Antibody substitutions against a bacterial DUF1844 protein

The target is a DUF1844 domain-containing protein from bacteria, possibly a single domain of it: MSQEKATFIHLIVSMAEAAYVNLGVVEDPFTKKKAKDLKQAKYTIDMLEVLKEKTKGNLNKEEEELFDEVLYDLRVRYLEESKQSG

The starting antibody Fv, with heavy (H:) and light (L:) chains each numbered sequentially, is: VH: QVQLQQSGDDLVKPGASVKLSCKASGYTLFYSSLDWIKQRPGQGLEWIGRILPFIGLAYYNEIFKGKATLTVDISSSTAYIQLSSLSSEDSAVYFCARFIARYRSLIYWGQGTSVTVSS VL: DIQMTQSPASLSASVGETVTITCRTSGDTEGRLAWYQQKQGKSPQLLVYNADNLADGVPSRFSGSGSVTQYTLKISSLQPEDFGNYYCQHSEGYIITFGGGTKVEIK

Computed backbone of the complex, before any changes:
Amino acid sequence: MSQEKATFIHLIVSMAEAAYVNLGVVEDPFTKKKAKDLKQAKYTIDMLEVLKEKTKGNLNKEEEELFDEVLYDLRVRYLEESKQSG
Amino acid sequence: QVQLQQSGDDLVKPGASVKLSCKASGYTLFYSSLDWIKQRPGQGLEWIGRILPFIGLAYYNEIFKGKATLTVDISSSTAYIQLSSLSSEDSAVYFCARFIARYRSLIYWGQGTSVTVSS
Amino acid sequence: DIQMTQSPASLSASVGETVTITCRTSGDTEGRLAWYQQKQGKSPQLLVYNADNLADGVPSRFSGSGSVTQYTLKISSLQPEDFGNYYCQHSEGYIITFGGGTKVEIK
């Protein structure tokens, strides 16, 4: 019942979820279906990369570790899904 | 201090299933990937798969698809591997290990759980 | 799929000797290669990441080198606690592949 506090972790996860949905590997939470939009996925990943650069030097250890993990996996997944698009 | 504490060794019958646990402490499981690795007696290391707790996705080595299922319970800080349709080839030590993307490496390892499949 | 060949499969050495373990790959790994030590009955421990970076807490007698398709782990001045198995590891996308291992035994 307590109201959840907005955190930088929340921001990273929310953007990552949007990217995974657009990669077609996670269901859209409203439609309950998987669909690819690789242009939007790349845009969201590019936005995360900009965000990481703009926050450089201002992240705590956990924020930085999660950001590294998120970007690494999103980049890998984007490449895999791009090879499959035809 | 990061620790991965794995469940105790199991003796199981062919055809059964087993669920092994890996409890994380000293860090928040949600933020980091966790991998599972198999090692048969006297053999090398074989990567099973990776789970990403923050999104709930699991990736598998092709040869373990249908054999292994990776899950997490964030509230208990515990990751699981379920092994199905056990045969003698599944007799091995199973490790969990924390993958850290910056290093592209498995930095922290659990102590391993030995599974023995015998009739 | 990148195949990995680790050599030698085993070696015997005395305390104080320098030993070298090689990992060859079937394709360019772009430096994404790690080395692990596993003592008998224990879990593996990271020694080297990204080909030539020493992991925290690892003694400086360990060093990694190499590029493209050939990578080397060097153990200078071998100590009693260094006997055990060594594995190279490559990461391609989310897939992790280990080398076949090298057993280092006391002579």
């Amino acid at each position: 019942m307590s109201q959840e506090k907005a955190t930088f972790i929340h921001l990273i996860v929310s953007m990552a979820e949007a990217a995974y949905v657009n990669l077609g590997v996670v269901e859209d939470p409203f439609t309950k279906k998987k669909a690819k939009d690789l242009k939007q996925a790349k845009y969201t990943i590019d936005m995360l990369e900009v965000l990481k650069e703009k926050t450089k030097g201002n992240l705590n250890k956990e924020e930085e570790e999660l950001f590294d993990e998120v970007l690494y996996d999103l980049r890998v997944r984007y490449l895999e899904e791009s090879k499959q698009s035809g | 201090q990061v620790q991965l504490q794995q469940s105790g060794d199991d003796l199981v019958k062919p055809g059964a299933s087993v669920k092994l646990s890996c409890k994380a402490s000293g860090y928040t499981l949600f933020y980091s990937s966790l991998d599972w690795i198999k090692q048969r007696p006297g053999q090398g290391l074989e990567w099973i798969g990776r789970i990403l707790p923050f999104i709930g996705l699991a990736y598998y080595n092709e040869i373990f698809k249908g054999k292994a299922t990776l899950t997490v319970d964030i509230s208990s800080s515990t990751a699981y591997i379920q092994l199905s349709s056990l045969s003698s080839e599944d007799s091995a030590v199973y490790f969990c290990a924390r993958f850290i993307a910056r290093y592209r490496s498995l930095i922290y390892w659990g102590q391993g759980t030995s599974v023995t499949v015998s009739s | 799929d990148i195949q990995m060949t680790q050599s030698p499969a085993s070696l015997s050495a005395s305390v104080g000797e320098t030993v070298t373990i090689t990992c060859r790959t079937s394709g360019d790994t772009e430096g994404r290669l790690a080395w692990y030590q596993q003592k008998q009955g224990k879990s593996p421990q990271l020694l080297v990441y990204n080909a030539d970076n020493l992991a925290d807490g690892v003694p400086s007698r360990f060093s990694g080198s190499g590029s493209v398709t050939q990578y080397t782990l060097k153990i200078s001045s071998l100590q009693p606690e260094d006997f055990g198995n060594y594995y190279c590891q490559h990461s391609e996308g989310y897939i992790i592949t280990f080398g076949g291992g090298t057993k280092v035994e006391i002579k």

Nothing here comes from an assay: all structures and effects on binding are a model's predictions.

What does H:Ile55Arg, in CDR-H2, do to the starting design?

Prediction: The design ranks far lower, and the starting design remains the template, the best so far on which each step builds. H:Ile55 packs against the target's Glu17, Tyr20 and Val26. The arginine variant cannot be placed reliably on the target, so its contacts are unknown. A long, charged side chain may fit this partly hydrophobic patch poorly, despite the nearby glutamate.

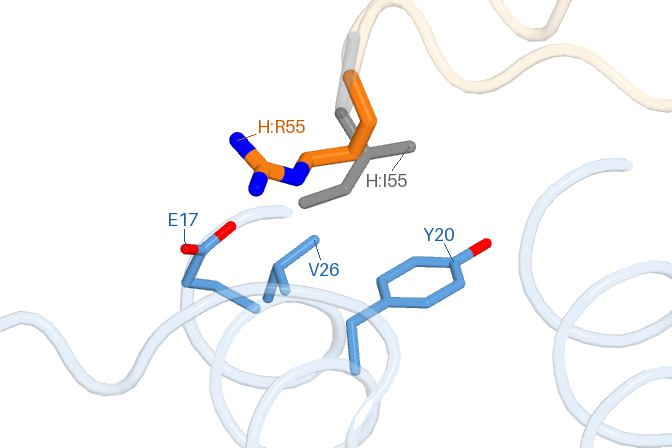
H:Ile55Arg beside target Glu17, Tyr20 and Val26, with the old side chain gray, the new one orange and target residues blue. Each close-up shows one of several predicted models, with close polar atoms joined by dashes; a bond that most other predictions lack is treated as absent in the text.

How does H:Phe30Leu fare in CDR-H1?

Prediction: The rank hardly moves, and the template keeps phenylalanine. The ring only grazes target Val13, and leucine has no lasting contact. H:Tyr31 and H:Phe54 pick up Val13 while giving up target Glu62 and Leu66 respectively, so gains and losses may cancel.

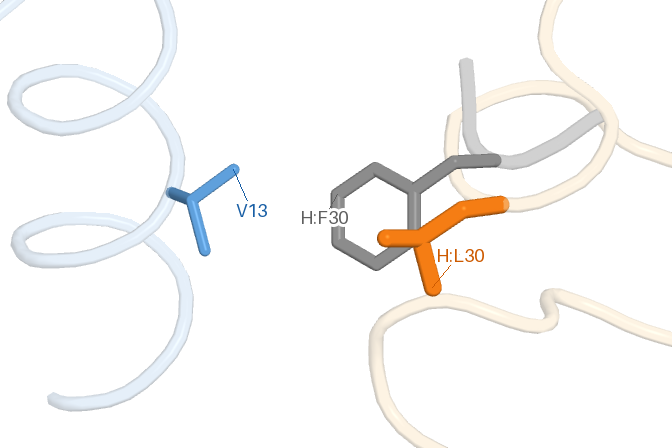
H:Phe30Leu with target Val13.

What follows from H:Arg104Ile in CDR-H3?

Prediction: This variant ranks higher and becomes the template. Both side chains pack on target Tyr72, and H:Ala101 now also reaches target Asp68. The arginine forms no salt bridge, so isoleucine plausibly covers the aromatic ring without the cost of keeping an unpaired charge at the interface.

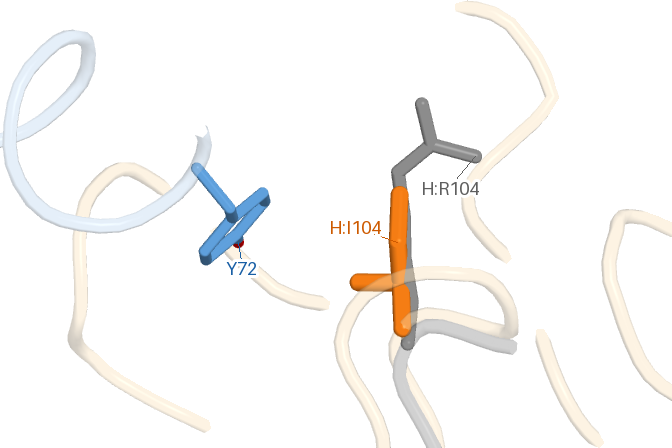
H:Arg104Ile with target Tyr72.

And H:Tyr31Val, in CDR-H1?

Prediction: Valine ranks higher and is carried forward. Tyrosine lies against target Ile9, Glu62 and Leu66, whereas valine meets Glu65 and Leu66. Its neighbors join in: H:Thr28 reaches Glu62, H:Phe30 packs on Val13, and H:Ser32 hydrogen-bonds to Glu65. The smaller side chain may let the loop settle closer, outweighing losses that include the salt bridge from H:Arg102 to target Glu64.

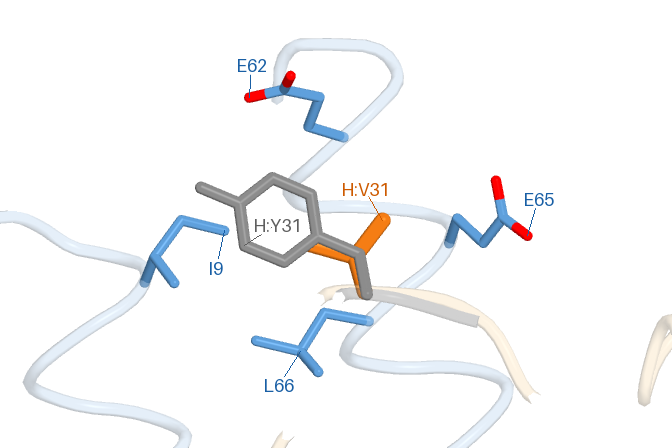
H:Tyr31Val among target Ile9, Glu62, Glu65 and Leu66.

What is the effect of H:Leu52Asn in CDR-H2?

Prediction: It ranks lower, so leucine stays. Asparagine replaces packing against target Asp73 with a hydrogen bond to it, while H:Val31 and H:Ser32 lose hold of target Glu65. A new hydrogen bond must pay for the water it displaces, and here it may be worth less than leucine's nonpolar bulk.

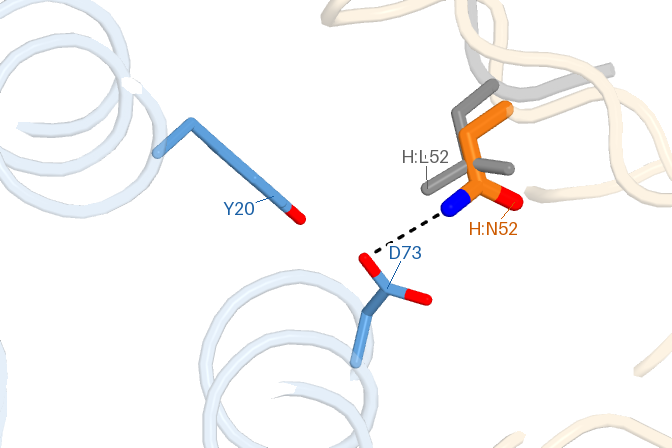
H:Leu52Asn near target Tyr20 and Asp73.

How do H:Thr28Asn in CDR-H1 and L:Glu92Tyr in CDR-L3 work together?

Prediction: The pair ranks level with the template and is not adopted. Asparagine still touches target Glu62 but lacks threonine's hydrogen bond. L:Tyr92 hydrogen-bonds to target Lys83, where the glutamate had no regular partner, and L:Ser91 gains a bond to target Tyr72. These changes could offset each other, or each could matter little.

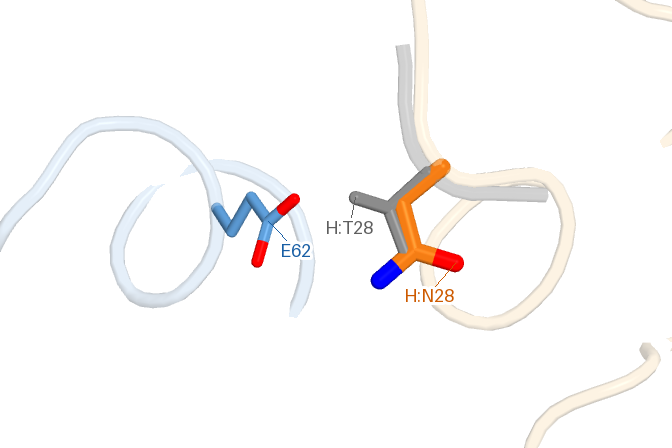
H:Thr28Asn with target Glu62.

What about H:Ser33Ala in CDR-H1 with H:Tyr103Glu in CDR-H3?

Prediction: Together they rank higher, and both enter the template. Alanine gives up serine's hydrogen bond to target Glu69 and only brushes that residue. Neither tyrosine nor glutamate at H:103 holds a contact with the target, and H:Val31 and H:Ser32 let go of target Glu65. The contacts do not explain the gain, and neither substitution can be credited alone.

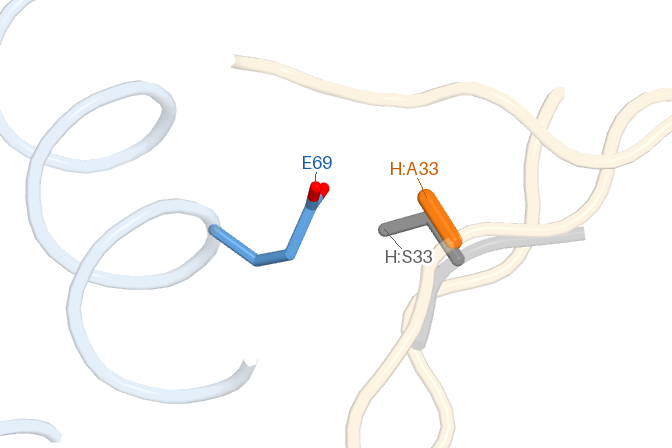
H:Ser33Ala with target Glu69.

What does L:Glu92Tyr do by itself?

Prediction: The rank is essentially unchanged, and glutamate stays. Tyrosine again supplies a hydrogen bond to target Lys83 that glutamate does not make. A bond at the rim of the site, probably in competition with water, seems to add little.

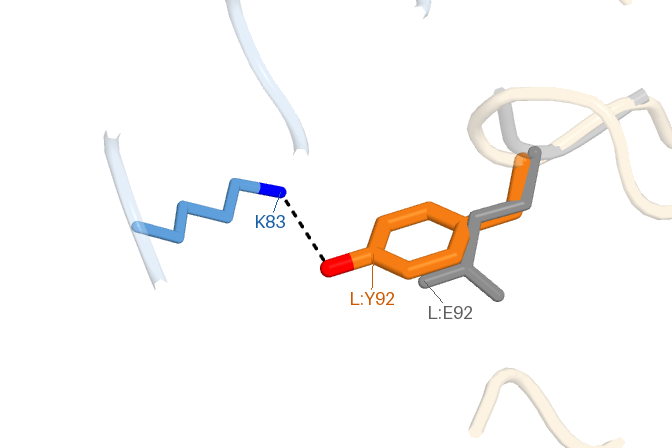
L:Glu92Tyr with target Lys83.

And if L:Glu92Tyr is combined with its neighbor L:Ser91Phe?

Prediction: This pair also ranks alongside the template, which is retained. Phenylalanine skims target Tyr72 just as serine does, and this time L:Tyr92 finds no stable partner. The added rings appear to make no useful packing.

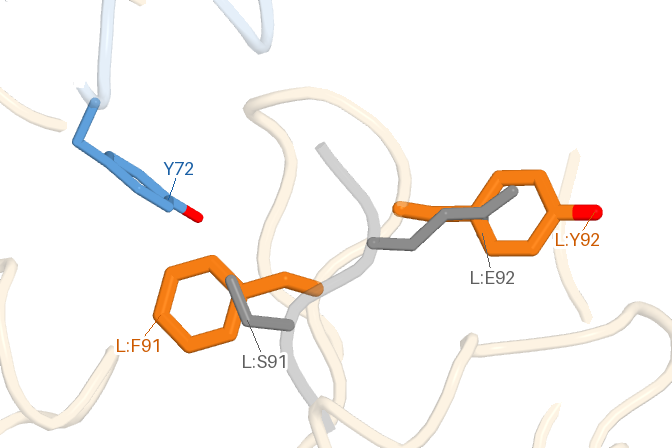
L:Ser91Phe and L:Glu92Tyr with target Tyr72.

What comes of H:Leu57Val with H:Tyr59Lys, both in CDR-H2?

Prediction: The variant ranks lower and is set aside. Leucine packs on target Tyr20 and Val26, while the shorter valine meets Val25 instead. Tyrosine hydrogen-bonds to target Asp73 and lies against both it and Arg77, but lysine only grazes Arg77, a like charge. Either loss could be responsible, and new light-chain hydrogen bonds to target Tyr72 and Glu80 do not make up the difference.

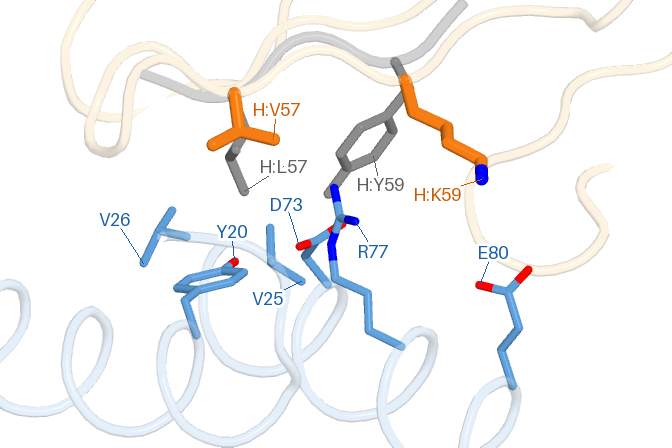
H:Leu57Val and H:Tyr59Lys with target Tyr20, Val25, Val26, Asp73, Arg77 and Glu80.

How does the charge reversal L:Arg32Glu in CDR-L1 turn out?

Prediction: It ranks about the same and is not kept. Neither residue makes a persistent contact with the target, which probably explains why the charge matters so little.

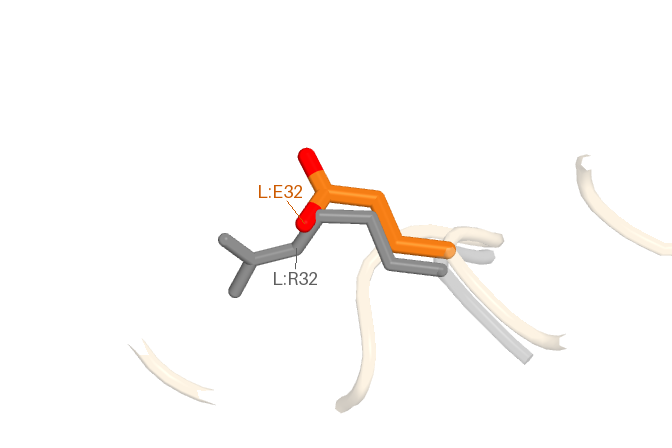
L:Arg32Glu, with no target residue near enough to draw.

What happens with H:Arg50Phe, at the start of CDR-H2, plus H:Phe99Glu in CDR-H3?

Prediction: The design ranks far lower, and the template stands. H:Arg50 lightly touches target Tyr72 and H:Phe99 packs against it, but the variant has no dependable pose from which to read contacts. Trading a ring for a negative charge near target Glu69 could be costly, though the change at H:50 may contribute as much.

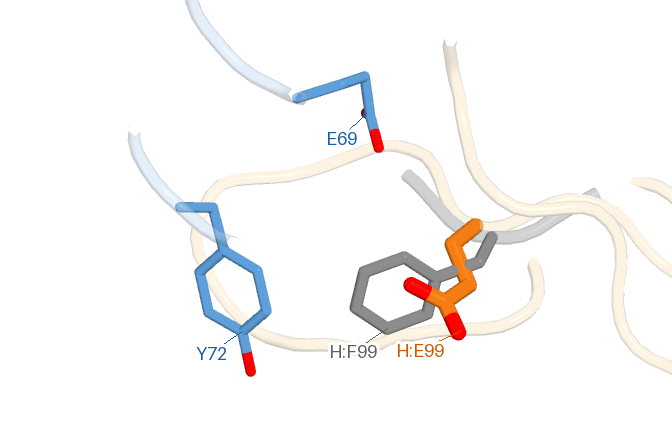
H:Phe99Glu, overlaid on the template's pose, with target Glu69 and Tyr72.

What does H:Gly56Asn change in CDR-H2?

Prediction: The rank holds roughly steady, and glycine remains. Neither residue engages the target consistently. Nearby, H:Phe54 loses target Glu69 and H:Leu57 loses target Val26, apparently at little cost.

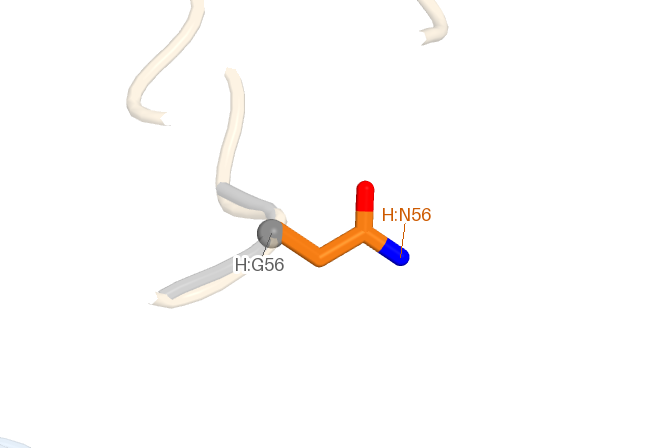
H:Gly56Asn, with no target residue close enough to show.

How does L:Tyr94Asn in CDR-L3 compare with the template?

Prediction: The two rank about equally, so tyrosine is left in place. Its ring rests on target Val76 and Arg77, whereas asparagine only skims those residues and Glu80. H:Tyr59 gains a hydrogen bond to Arg77, which may compensate, or this packing may simply be dispensable.

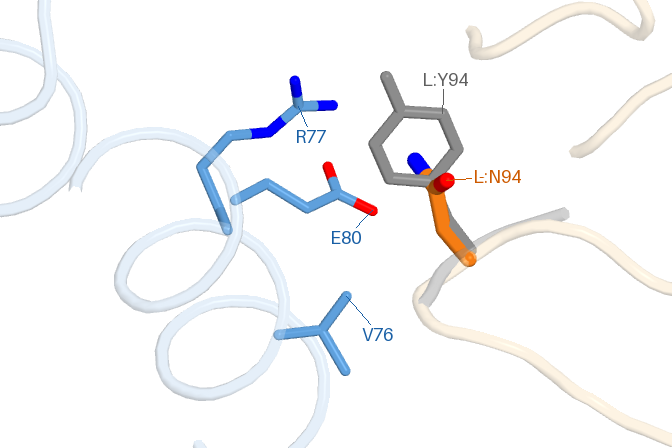
L:Tyr94Asn with target Val76, Arg77 and Glu80.

What is the result of H:Phe99Met in CDR-H3?

Prediction: Methionine ranks lower and is dropped. It packs on target Tyr72 as phenylalanine does, while target Glu69 gains a backbone hydrogen bond from H:Ala33 and loses H:Phe54. The contacts give no clear cause, but a rigid ring may suit Tyr72 better than a flexible chain.

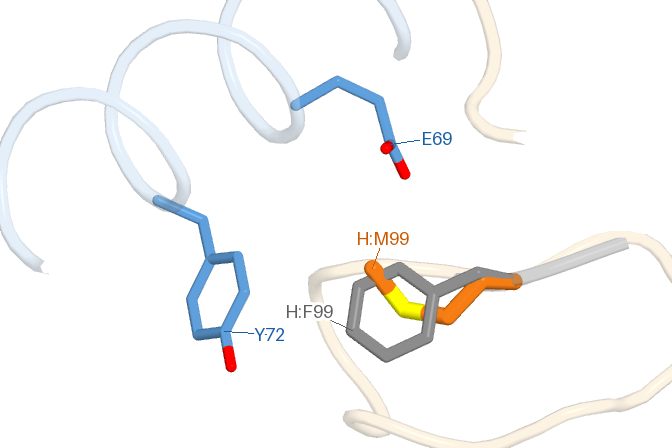
H:Phe99Met with target Glu69 and Tyr72.

Where does H:Val31Lys in CDR-H1 leave the design?

Prediction: It ranks lower, and valine is retained. Lysine keeps valine's packing on target Glu62 and Leu66, reaches Ile9 and forms a salt bridge with Glu62. However, H:Thr28 loses its packing on Glu62 and H:Phe30 loses Ile9. Like the original tyrosine, a long side chain here seems to take up room that its neighbors use better.

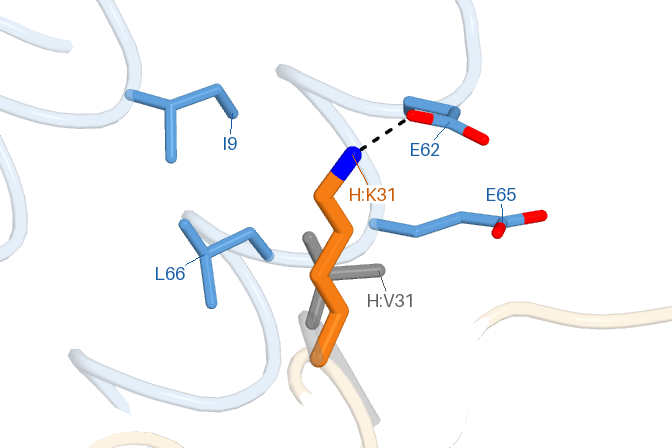
H:Val31Lys among target Ile9, Glu62, Glu65 and Leu66.

What do H:Ile55Phe in CDR-H2 and H:Ile104Leu in CDR-H3 do in combination?

Prediction: They rank far lower, and both isoleucines stay. Phenylalanine keeps target Glu17 and Tyr20 and adds Ala16, while leucine still packs on target Tyr72. H:Phe30 loses target Ile9 and H:Phe54 loses target Glu69. Crowding at H:55 would agree with the arginine result, but these modest contact changes do not account for so large a drop, and the leucine may share the blame.

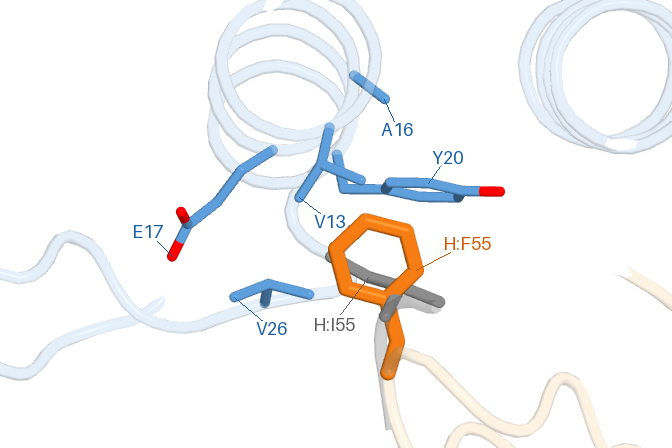
H:Ile55Phe with target Val13, Ala16, Glu17, Tyr20 and Val26.

How does H:Ala101Tyr play out in CDR-H3?

Prediction: Tyrosine ranks far lower and is not taken up. Alanine sits against target Glu69 and Tyr72, with a backbone hydrogen bond to Glu69. Tyrosine adds packing on Asp68 but loses that bond, and both H:Phe99 and H:Ile104 come away from Tyr72. The large ring probably props the loop off the target helix, a cost that new contacts in the other heavy-chain loops do not repay.

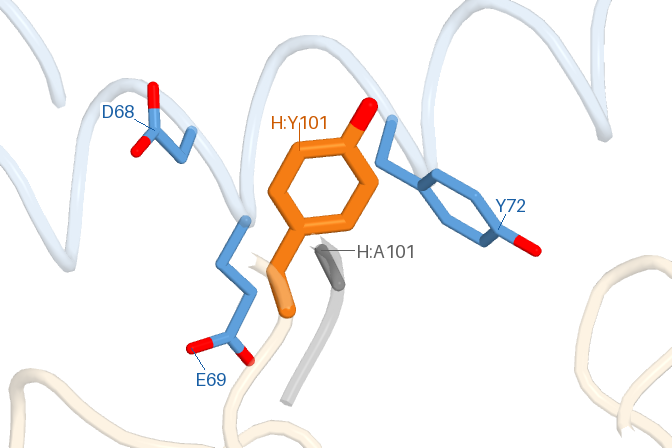
H:Ala101Tyr with target Asp68, Glu69 and Tyr72.

The best design carries H:Tyr31Val, H:Ser33Ala, H:Tyr103Glu and H:Arg104Ile. It ranks far higher than the start, and its interface is predicted with confidence: VH: QVQLQQSGDDLVKPGASVKLSCKASGYTLFVSALDWIKQRPGQGLEWIGRILPFIGLAYYNEIFKGKATLTVDISSSTAYIQLSSLSSEDSAVYFCARFIAREISLIYWGQGTSVTVSS VL: DIQMTQSPASLSASVGETVTITCRTSGDTEGRLAWYQQKQGKSPQLLVYNADNLADGVPSRFSGSGSVTQYTLKISSLQPEDFGNYYCQHSEGYIITFGGGTKVEIK

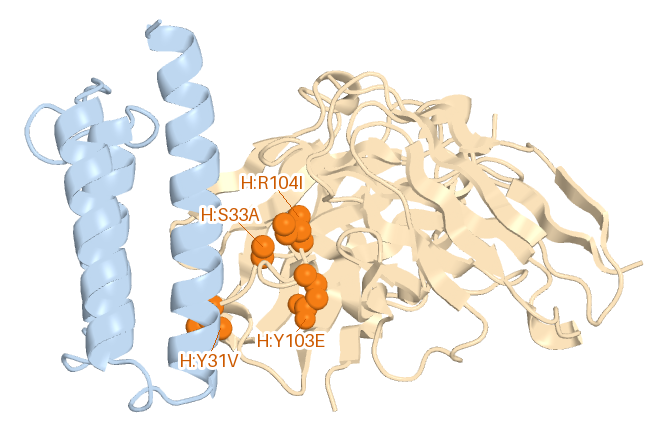
The final complex, with the target pale blue, the binder pale orange and the side chains that differ from the start as orange spheres.

What does this target want from a binder?

The predictions favor close, largely nonpolar packing by the heavy chain. Around target Tyr72, they favor an aromatic ring at H:99, a small residue at H:101 and isoleucine over arginine at H:104. In CDR-H2, H:Phe54, H:Ile55 and H:Leu57 cover target Tyr20 and its surroundings, while H:Leu52 and H:Tyr59 meet Asp73. A compact valine at H:31 sits on Glu62 and Leu66 and leaves room for H:Thr28 and H:Phe30. H:Arg98 and H:Arg102 pair with target Glu65 and Asp68, although neither is varied here. H:Ala33 and H:Glu103 are supported only as a pair.

The changes to avoid, by these predictions, are bulk at H:31 or H:101, arginine at H:55, asparagine at H:52 and methionine at H:99. The paired substitutions tried at H:57 and H:59, H:50 and H:99, and H:55 and H:104 are also disfavored. The light-chain substitutions make little difference, and an extra hydrogen bond or salt bridge does not by itself improve predicted binding.